Scientist: The surface the binder covers on this target looks mixed: strands carrying acidic side chains and a tryptophan, a loop with tyrosines and charged residues, and a short helix with its neighbouring loops. Here are the two chains.
The target, [ribosomal protein bS18]-alanine N-acetyltransferase: MINKIVPLESQHHDDVWRIERAANTFPWAESMIRKEPNNIATNFVLLVDDILVGYCYGQLVAGEATLLNIAVDPNLQGKGYGKALLEGFIDILQQRNAEDIWLEVRASNARAYKLYEAAGFNEINRREGYYPSENGREDALIMTYLVM
The starting binder, a four-helix minibinder: SEERFEELFERFLERDPSLLEMLWERFVERVEEILEGNGELTPETIRQLARAILKFEFQVAVQFWEFVMYEGDAEENQEELDIIEDFLAELAQ

Here is the predicted structure of the unmutated complex.
Amino acid sequence: MINKIVPLESQHHDDVWRIERAANTFPWAESMIRKEPNNIATNFVLLVDDILVGYCYGQLVAGEATLLNIAVDPNLQGKGYGKALLEGFIDILQQRNAEDIWLEVRASNARAYKLYEAAGFNEINRREGYYPSENGREDALIMTYLVM
Amino acid sequence: SEERFEELFERFLERDPSLLEMLWERFVERVEEILEGNGELTPETIRQLARAILKFEFQVAVQFWEFVMYEGDAEENQEELDIIEDFLAELAQ
């Protein structure tokens, strides 16, 4: 099995949009998925044997990085691809001299929280009512990774 | 519109007071570390202070961008998102 992390480009947008709609109850708008990257964007896809299995959107400025959105195709989950994508994102940002990486995760998403924690992220704050949910709003947990 | 942008920013400030306080405290601690180093204002000290200010501005702007993404309809707020994104891109220069 050959995992490859490459820049997210326009040829990937159809697959990314399909996964975004399938993986997220409250997906980003299609226009945000298809937006051309600016000079601070750090967007990547994970290819496994040339199949796009997941993606991430991020930003990097002055050593400060943010993981804005990450997803794996629901039909391909449970195979370690989320971990591979996250580790690849961190590795690329380290190569680009990121000093820390920030993310937010739904308080109820224990599986993602454990994935981030196992990768070296630490919880530093909670944003009350940050995310929309079916029953109103849900808190976000803010986690950071110190790049060494 | 300017009025909508200001309304969103005011709601952002009110929604996340503990987050904004944390970002401010991180910034102040960094400034205190820089000023406690040799105790003189050198070109290097001024450069370090400018970088700390830049990091603080970026952190607040990214958090505001994310707030606007999830507050109501992101397509309805596209003008406001574009303004924040342009600001973020300018900070990188």

Colleague: Everything we can say about them is computed: the structures are models and the outcomes are predicted rankings, with no measurement behind either. Whether any of these designs really binds is unknown.

In the starting model, binder helix 3 supplies many of the contacts. Its R51 and K55 meet the target's acidic E64 and E99, while its W65 and M69 lie against the target's W28 and M32. Binder helix 2 sits near the target's W102, and D82 and E85 on binder helix 4 pair with the target's K35.

Scientist: Take L54Y first. L54 is on binder helix 3, against the target's A62. What does a tyrosine do there?

Colleague: It ranks lower than the starting design, so the start stays the best design so far. L54 rests on A62, but Y54 has no steady contact with the target. The larger, more polar side chain probably suits that small nonpolar spot less well.

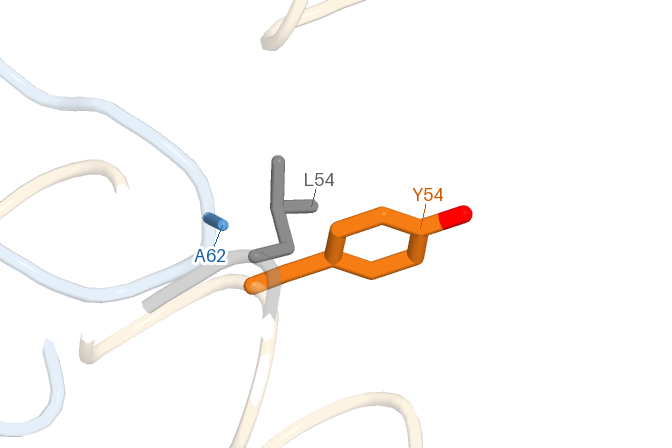
L54Y beside the target's A62, with the old side chain in gray, the new one in orange and the target in blue. Each close-up shows one of several predicted models, with close polar atoms joined by dashes; only those that persist from model to model count as bonds in the text.

Scientist: Next, Q63H, also on helix 3. Q63 hydrogen-bonds to the target's E104 and R127. How does histidine compare?

Colleague: The variant shows a large predicted gain, and Q63H is carried forward. H63 keeps a hydrogen bond to E104, its backbone bonds to R127, and its side chain now also lies against R127 and W102. The likely benefit is an aromatic ring beside the target's tryptophan, with polar contact retained.

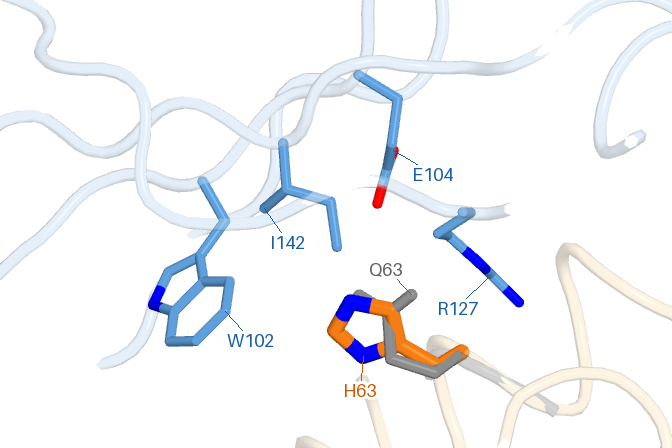
Q63H with the target's W102, E104, R127 and I142.

Scientist: With H63 in place, what about K55M/E85G? One edit is on helix 3, the other on helix 4.

Colleague: Together they are predicted to be harmful, and the best design so far stands. K55 forms salt bridges with the target's E64 and E99; M55 only touches E64. E85 has a salt bridge with the target's K35, and G85 merely grazes N38. Lost charge pairing is a reasonable explanation, but the variant can't divide the blame between the two edits.

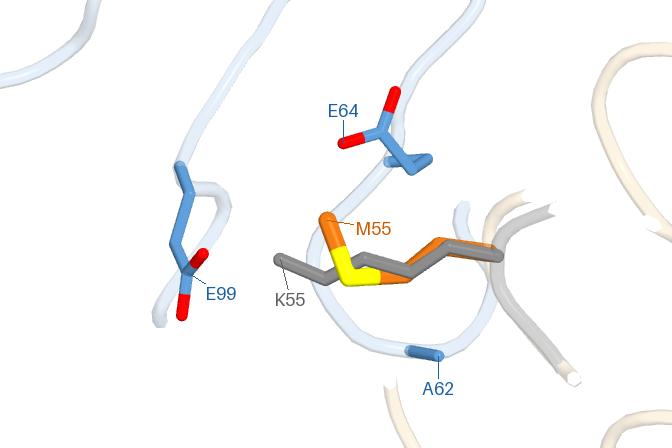
K55M with the target's A62, E64 and E99.

Scientist: Back to position 54, this time with L54E. Does a charged side chain do any better opposite A62?

Colleague: No, it scores below the best design so far and is dropped. Unlike Y54, E54 still touches A62, so contact alone isn't enough. A negative charge is probably a poor partner for a small nonpolar side chain.

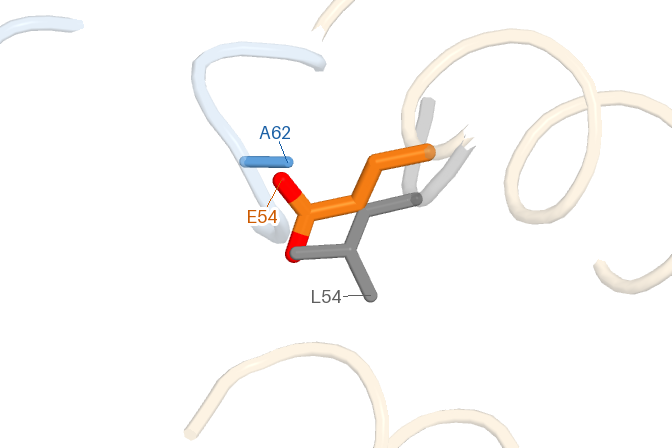
L54E with the target's A62.

Scientist: M69K puts a charge further along helix 3, where M69 lies against the target's W28 and M32. What happens?

Colleague: The edit is expected to hurt, so M69 stays. K69 still touches both W28 and M32, but nearby Y70 loses its hydrogen bond to W28 and H63 no longer packs against R127. A charged lysine likely matches those largely nonpolar neighbours less well than methionine does.

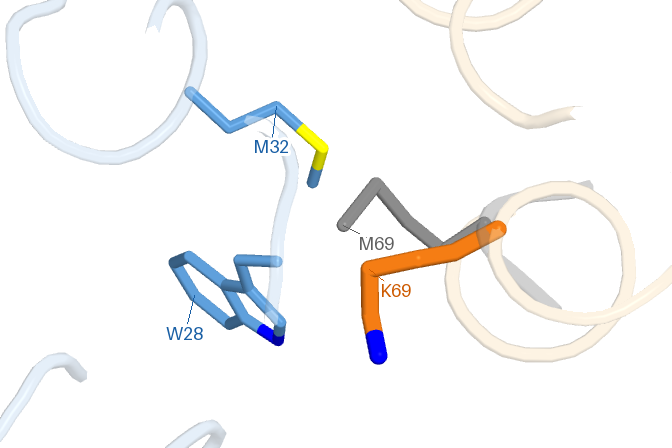
M69K with the target's W28 and M32.

Scientist: F67D is on the same helix, but F67 only grazes the target's R127 and Y130. Is aspartate acceptable there?

Colleague: It ranks far lower, and F67 is kept. That is striking, because D67 gains a salt bridge with R127. Other contacts with R127 and N125, made by D16 and S18, disappear, but the listed contacts don't account for so large a drop. Swapping a large nonpolar ring for a charge may disturb the binder itself, though that is only a guess.

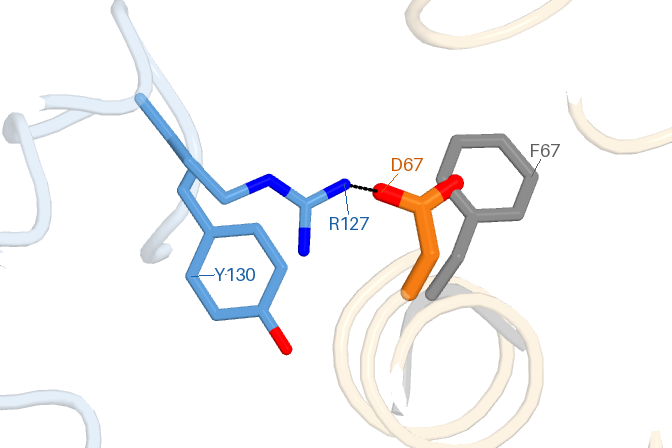
F67D with the target's R127 and Y130.

Scientist: Beside it is E66, which touches the target's L68 and Y130, has a salt bridge with R127 and sits close to the like-charged E104. What does E66Q change?

Colleague: Very little: the variant ranks level with the best design so far, which is retained. Q66 still rests on L68 and Y130. It gives up the salt bridge with R127 but hydrogen-bonds to E104, so removing the charge probably costs one contact and eases another.

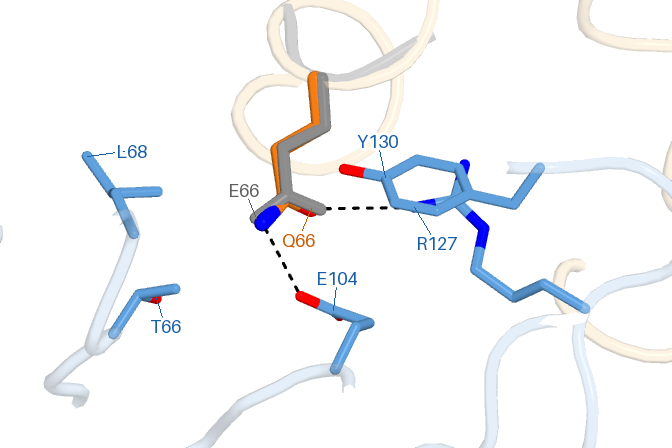
E66Q with the target's T66, L68, E104, R127 and Y130.

Scientist: Then F12Y/E66Q, which pairs that glutamine with an edit on binder helix 1?

Colleague: Again there is no clear predicted change, and neither edit is carried forward. F12 and Y12 both just brush R127. Q66 keeps its contacts with L68 and Y130 and hydrogen-bonds to both E104 and R127. With so little contact at position 12, the added hydroxyl probably has little to act on.

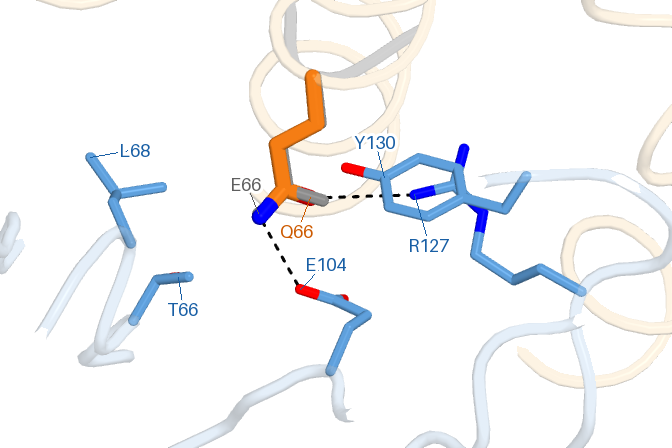
E66Q, from the F12Y/E66Q variant, with the target's T66, L68, E104, R127 and Y130.

Scientist: What about E66D/F67L, two neighbouring edits that each keep the general character of the side chain?

Colleague: This variant falls far below the best design so far, so E66 and F67 remain. D66 loses its contact with L68 and its salt bridge with R127, yet stays close to the like-charged E104. L67 actually touches Y130 more firmly than F67 did. Aspartate's shorter reach may be part of the cause, but the edits came together and can't be separated.

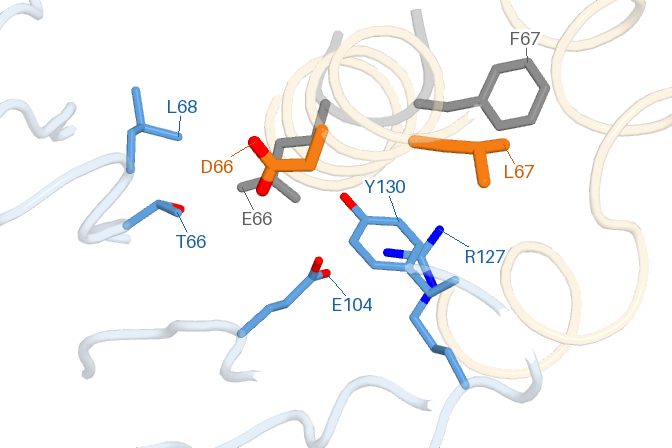
E66D/F67L with the target's T66, L68, E104, R127 and Y130.

Scientist: D16 is in the loop after helix 1, with a salt bridge to the target's R127. Does D16N lose much?

Colleague: It is predicted to be harmless, though not better, so D16 stays. N16 replaces the salt bridge with a hydrogen bond to R127. Keeping a polar partner for that arginine is probably enough here.

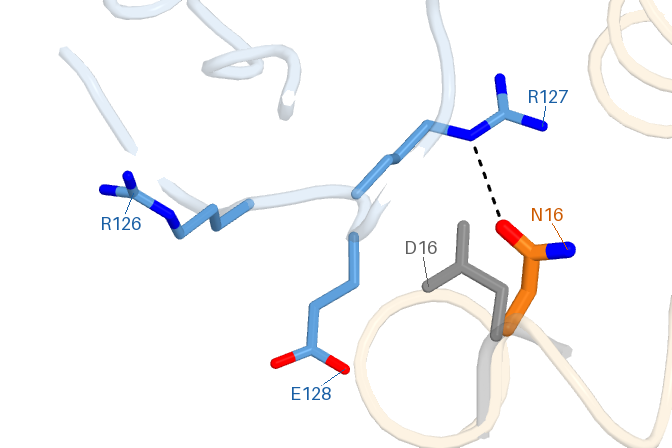
D16N with the target's R126, R127 and E128.

Scientist: Now R26V/R51L, which removes two arginines. R26 on helix 2 pairs with the target's D100, and R51 on helix 3 pairs with E99.

Colleague: The pair brings a predicted loss, and both arginines stay. V26 only skims W102, and L51 has no steady contact, so R51's hydrogen bond to the backbone of A62 goes too. The binder's R30 picks up salt bridges with E64 and D100, evidently without making up the difference. Losing positive charge beside target acids is the likely problem, with the two edits' shares unknown.

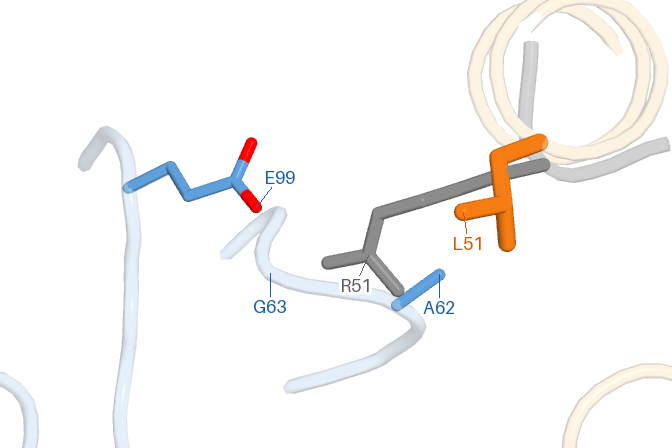
R51L with the target's A62, G63 and E99.

Scientist: Q78S/L91K sits on helix 4, where both original residues are only lightly in contact. Does that make it safe?

Colleague: No, the variant ranks lower and isn't adopted. Q78 grazed the target's S31, M32 and K35, and L91 grazed V61; their replacements hold no steady contact. Those are small losses, and L81 and L88 gain contact with M32 and I40, so the contacts explain the result only weakly. Neither edit can be singled out.

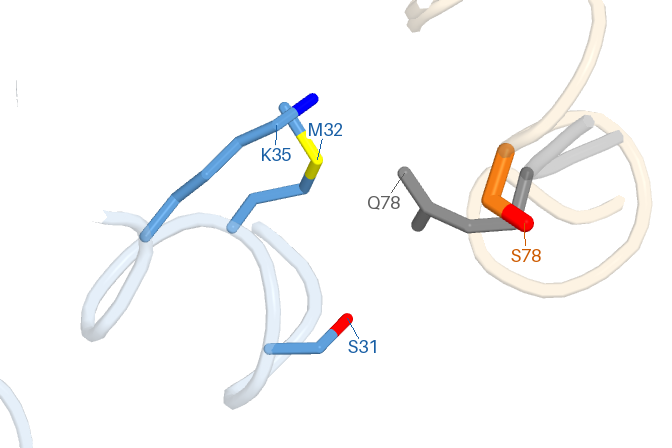
Q78S with the target's S31, M32 and K35.

Scientist: L19Y is on helix 2, where L19 rests on the target's R127. Would a larger aromatic side chain help?

Colleague: It is predicted to be harmful, so L19 is kept. Y19 reaches N125, R127 and I142, which is more of the target than L19 touches. S18 loses its backbone hydrogen bond to N125, but so does the E66Q variant, which holds level. The contacts don't settle it; tyrosine's extra bulk and polarity may simply fit less well.

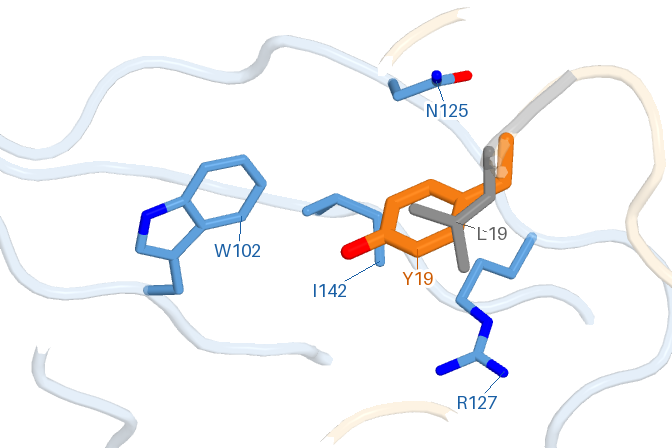
L19Y with the target's W102, N125, R127 and I142.

Scientist: And Q93E, at the binder's C-terminal end?

Colleague: The ranking hardly moves, and Q93 stays. Both side chains just brush the target's N39. A new charge probably matters little where contact is so slight.

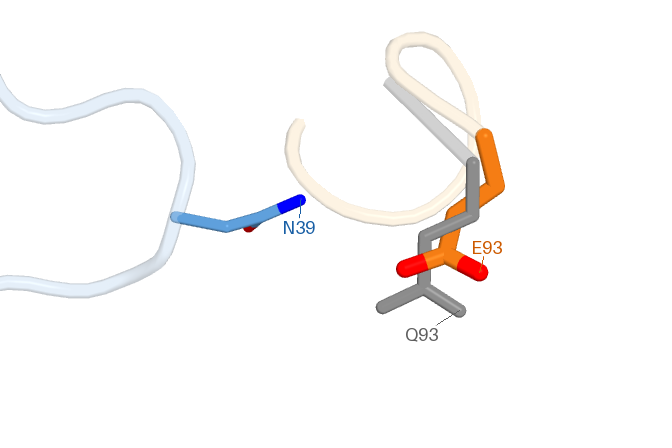
Q93E with the target's N39.

Scientist: D16Y/L91F returns to two positions already tried. What do aromatic side chains do there?

Colleague: They come with a large predicted loss, and the best design so far is unchanged. Y16 still lies against R127 but has no salt bridge or hydrogen bond to it, unlike D16 and N16. F91 loses the light touch on V61. The missing polar contact with R127 is a plausible cause, but L91F could also contribute.

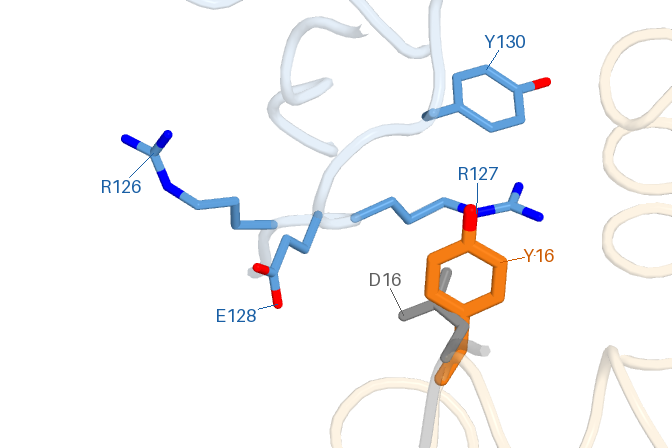
D16Y with the target's R126, R127, E128 and Y130.

Scientist: H63N tests the histidine carried forward earlier. Can a smaller polar side chain replace it?

Colleague: Not according to the prediction: this variant scores below the best design so far, and H63 stays. N63 keeps its contacts with R127, including hydrogen bonds, but loses both W102 and E104. That fits the earlier inference that the ring matters beside W102.

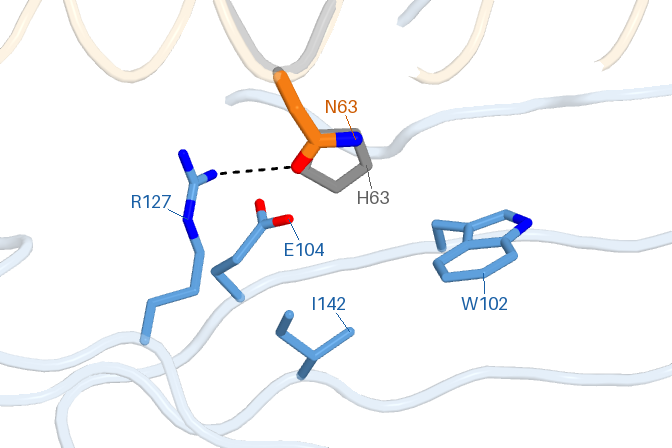
H63N with the target's W102, E104, R127 and I142.

Scientist: F58A/Q59R changes two neighbours on helix 3. The binder's F58 lies against the target's Q59, V61 and E64, while the binder's own Q59 hydrogen-bonds to E64 and touches W102.

Colleague: The variant ranks higher, and both edits are carried forward. A58 keeps only V61. R59 still touches W102, and adds a salt bridge with E64 and hydrogen bonds to T66 and the backbone of A65. A positive charge facing E64 is the likely advantage, but the effect of F58A alone is unknown.

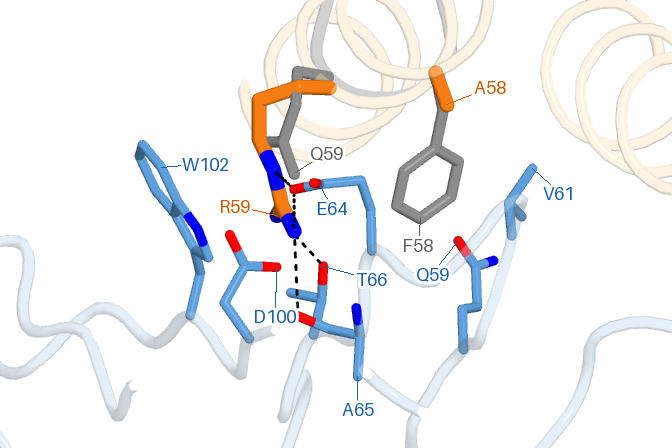
F58A/Q59R with the target's Q59, V61, E64, A65, T66, D100 and W102.

Scientist: Which design does that leave on top, and how does it compare with the start?

Colleague: The best overall is this one, carrying F58A, Q59R and Q63H. It ranks far above the starting design, and its modelled interface is confident.
The final binder: SEERFEELFERFLERDPSLLEMLWERFVERVEEILEGNGELTPETIRQLARAILKFEARVAVHFWEFVMYEGDAEENQEELDIIEDFLAELAQ

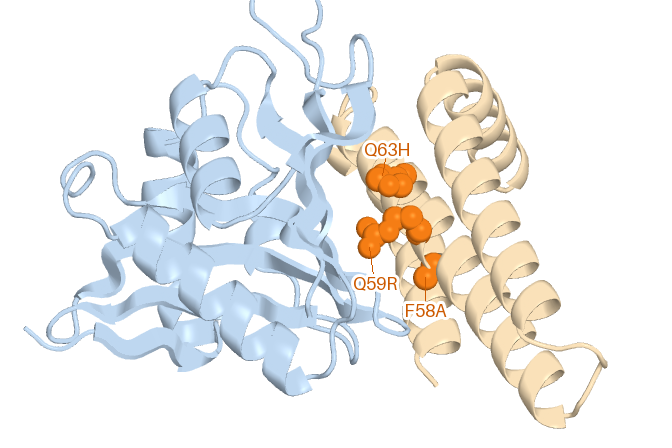
The whole final complex, target in pale blue and binder in pale orange, with the side chains that differ from the start shown as orange spheres.

Scientist: So what does this target want from a binder?

Colleague: The predictions favor a helix 3 that matches the strands residue by residue. Position 63 has the clearest case: histidine, an aromatic that also hydrogen-bonds, ranks above both glutamine and asparagine beside W102, E104 and R127. Position 54 favors leucine against A62, over tyrosine or glutamate. Position 69 favors methionine over lysine near W28 and M32.

Facing the acidic E64 and E99, positive side chains at 51, 55 and 59 look favorable, though each was changed only alongside another edit. The same doubt covers E85, whose negative charge suits K35. At position 16, aspartate and asparagine both serve R127, while tyrosine ranks far lower in a pair. Position 66 accepts glutamate or glutamine; aspartate is doubtful, having been tried only with F67L.

Scientist: And what should a designer avoid?

Colleague: Avoid putting charge against the nonpolar patches, or stripping it from positions facing opposite charge. Keep F67 despite its light contact, since aspartate there ranks far lower. Leave L19 as leucine too, even though the reason is unclear. Q93 looks tolerant, but light contact doesn't guarantee that, as Q78S/L91K shows. Nor is added contact proof of a gain: L19Y touches more of the target and still ranks lower.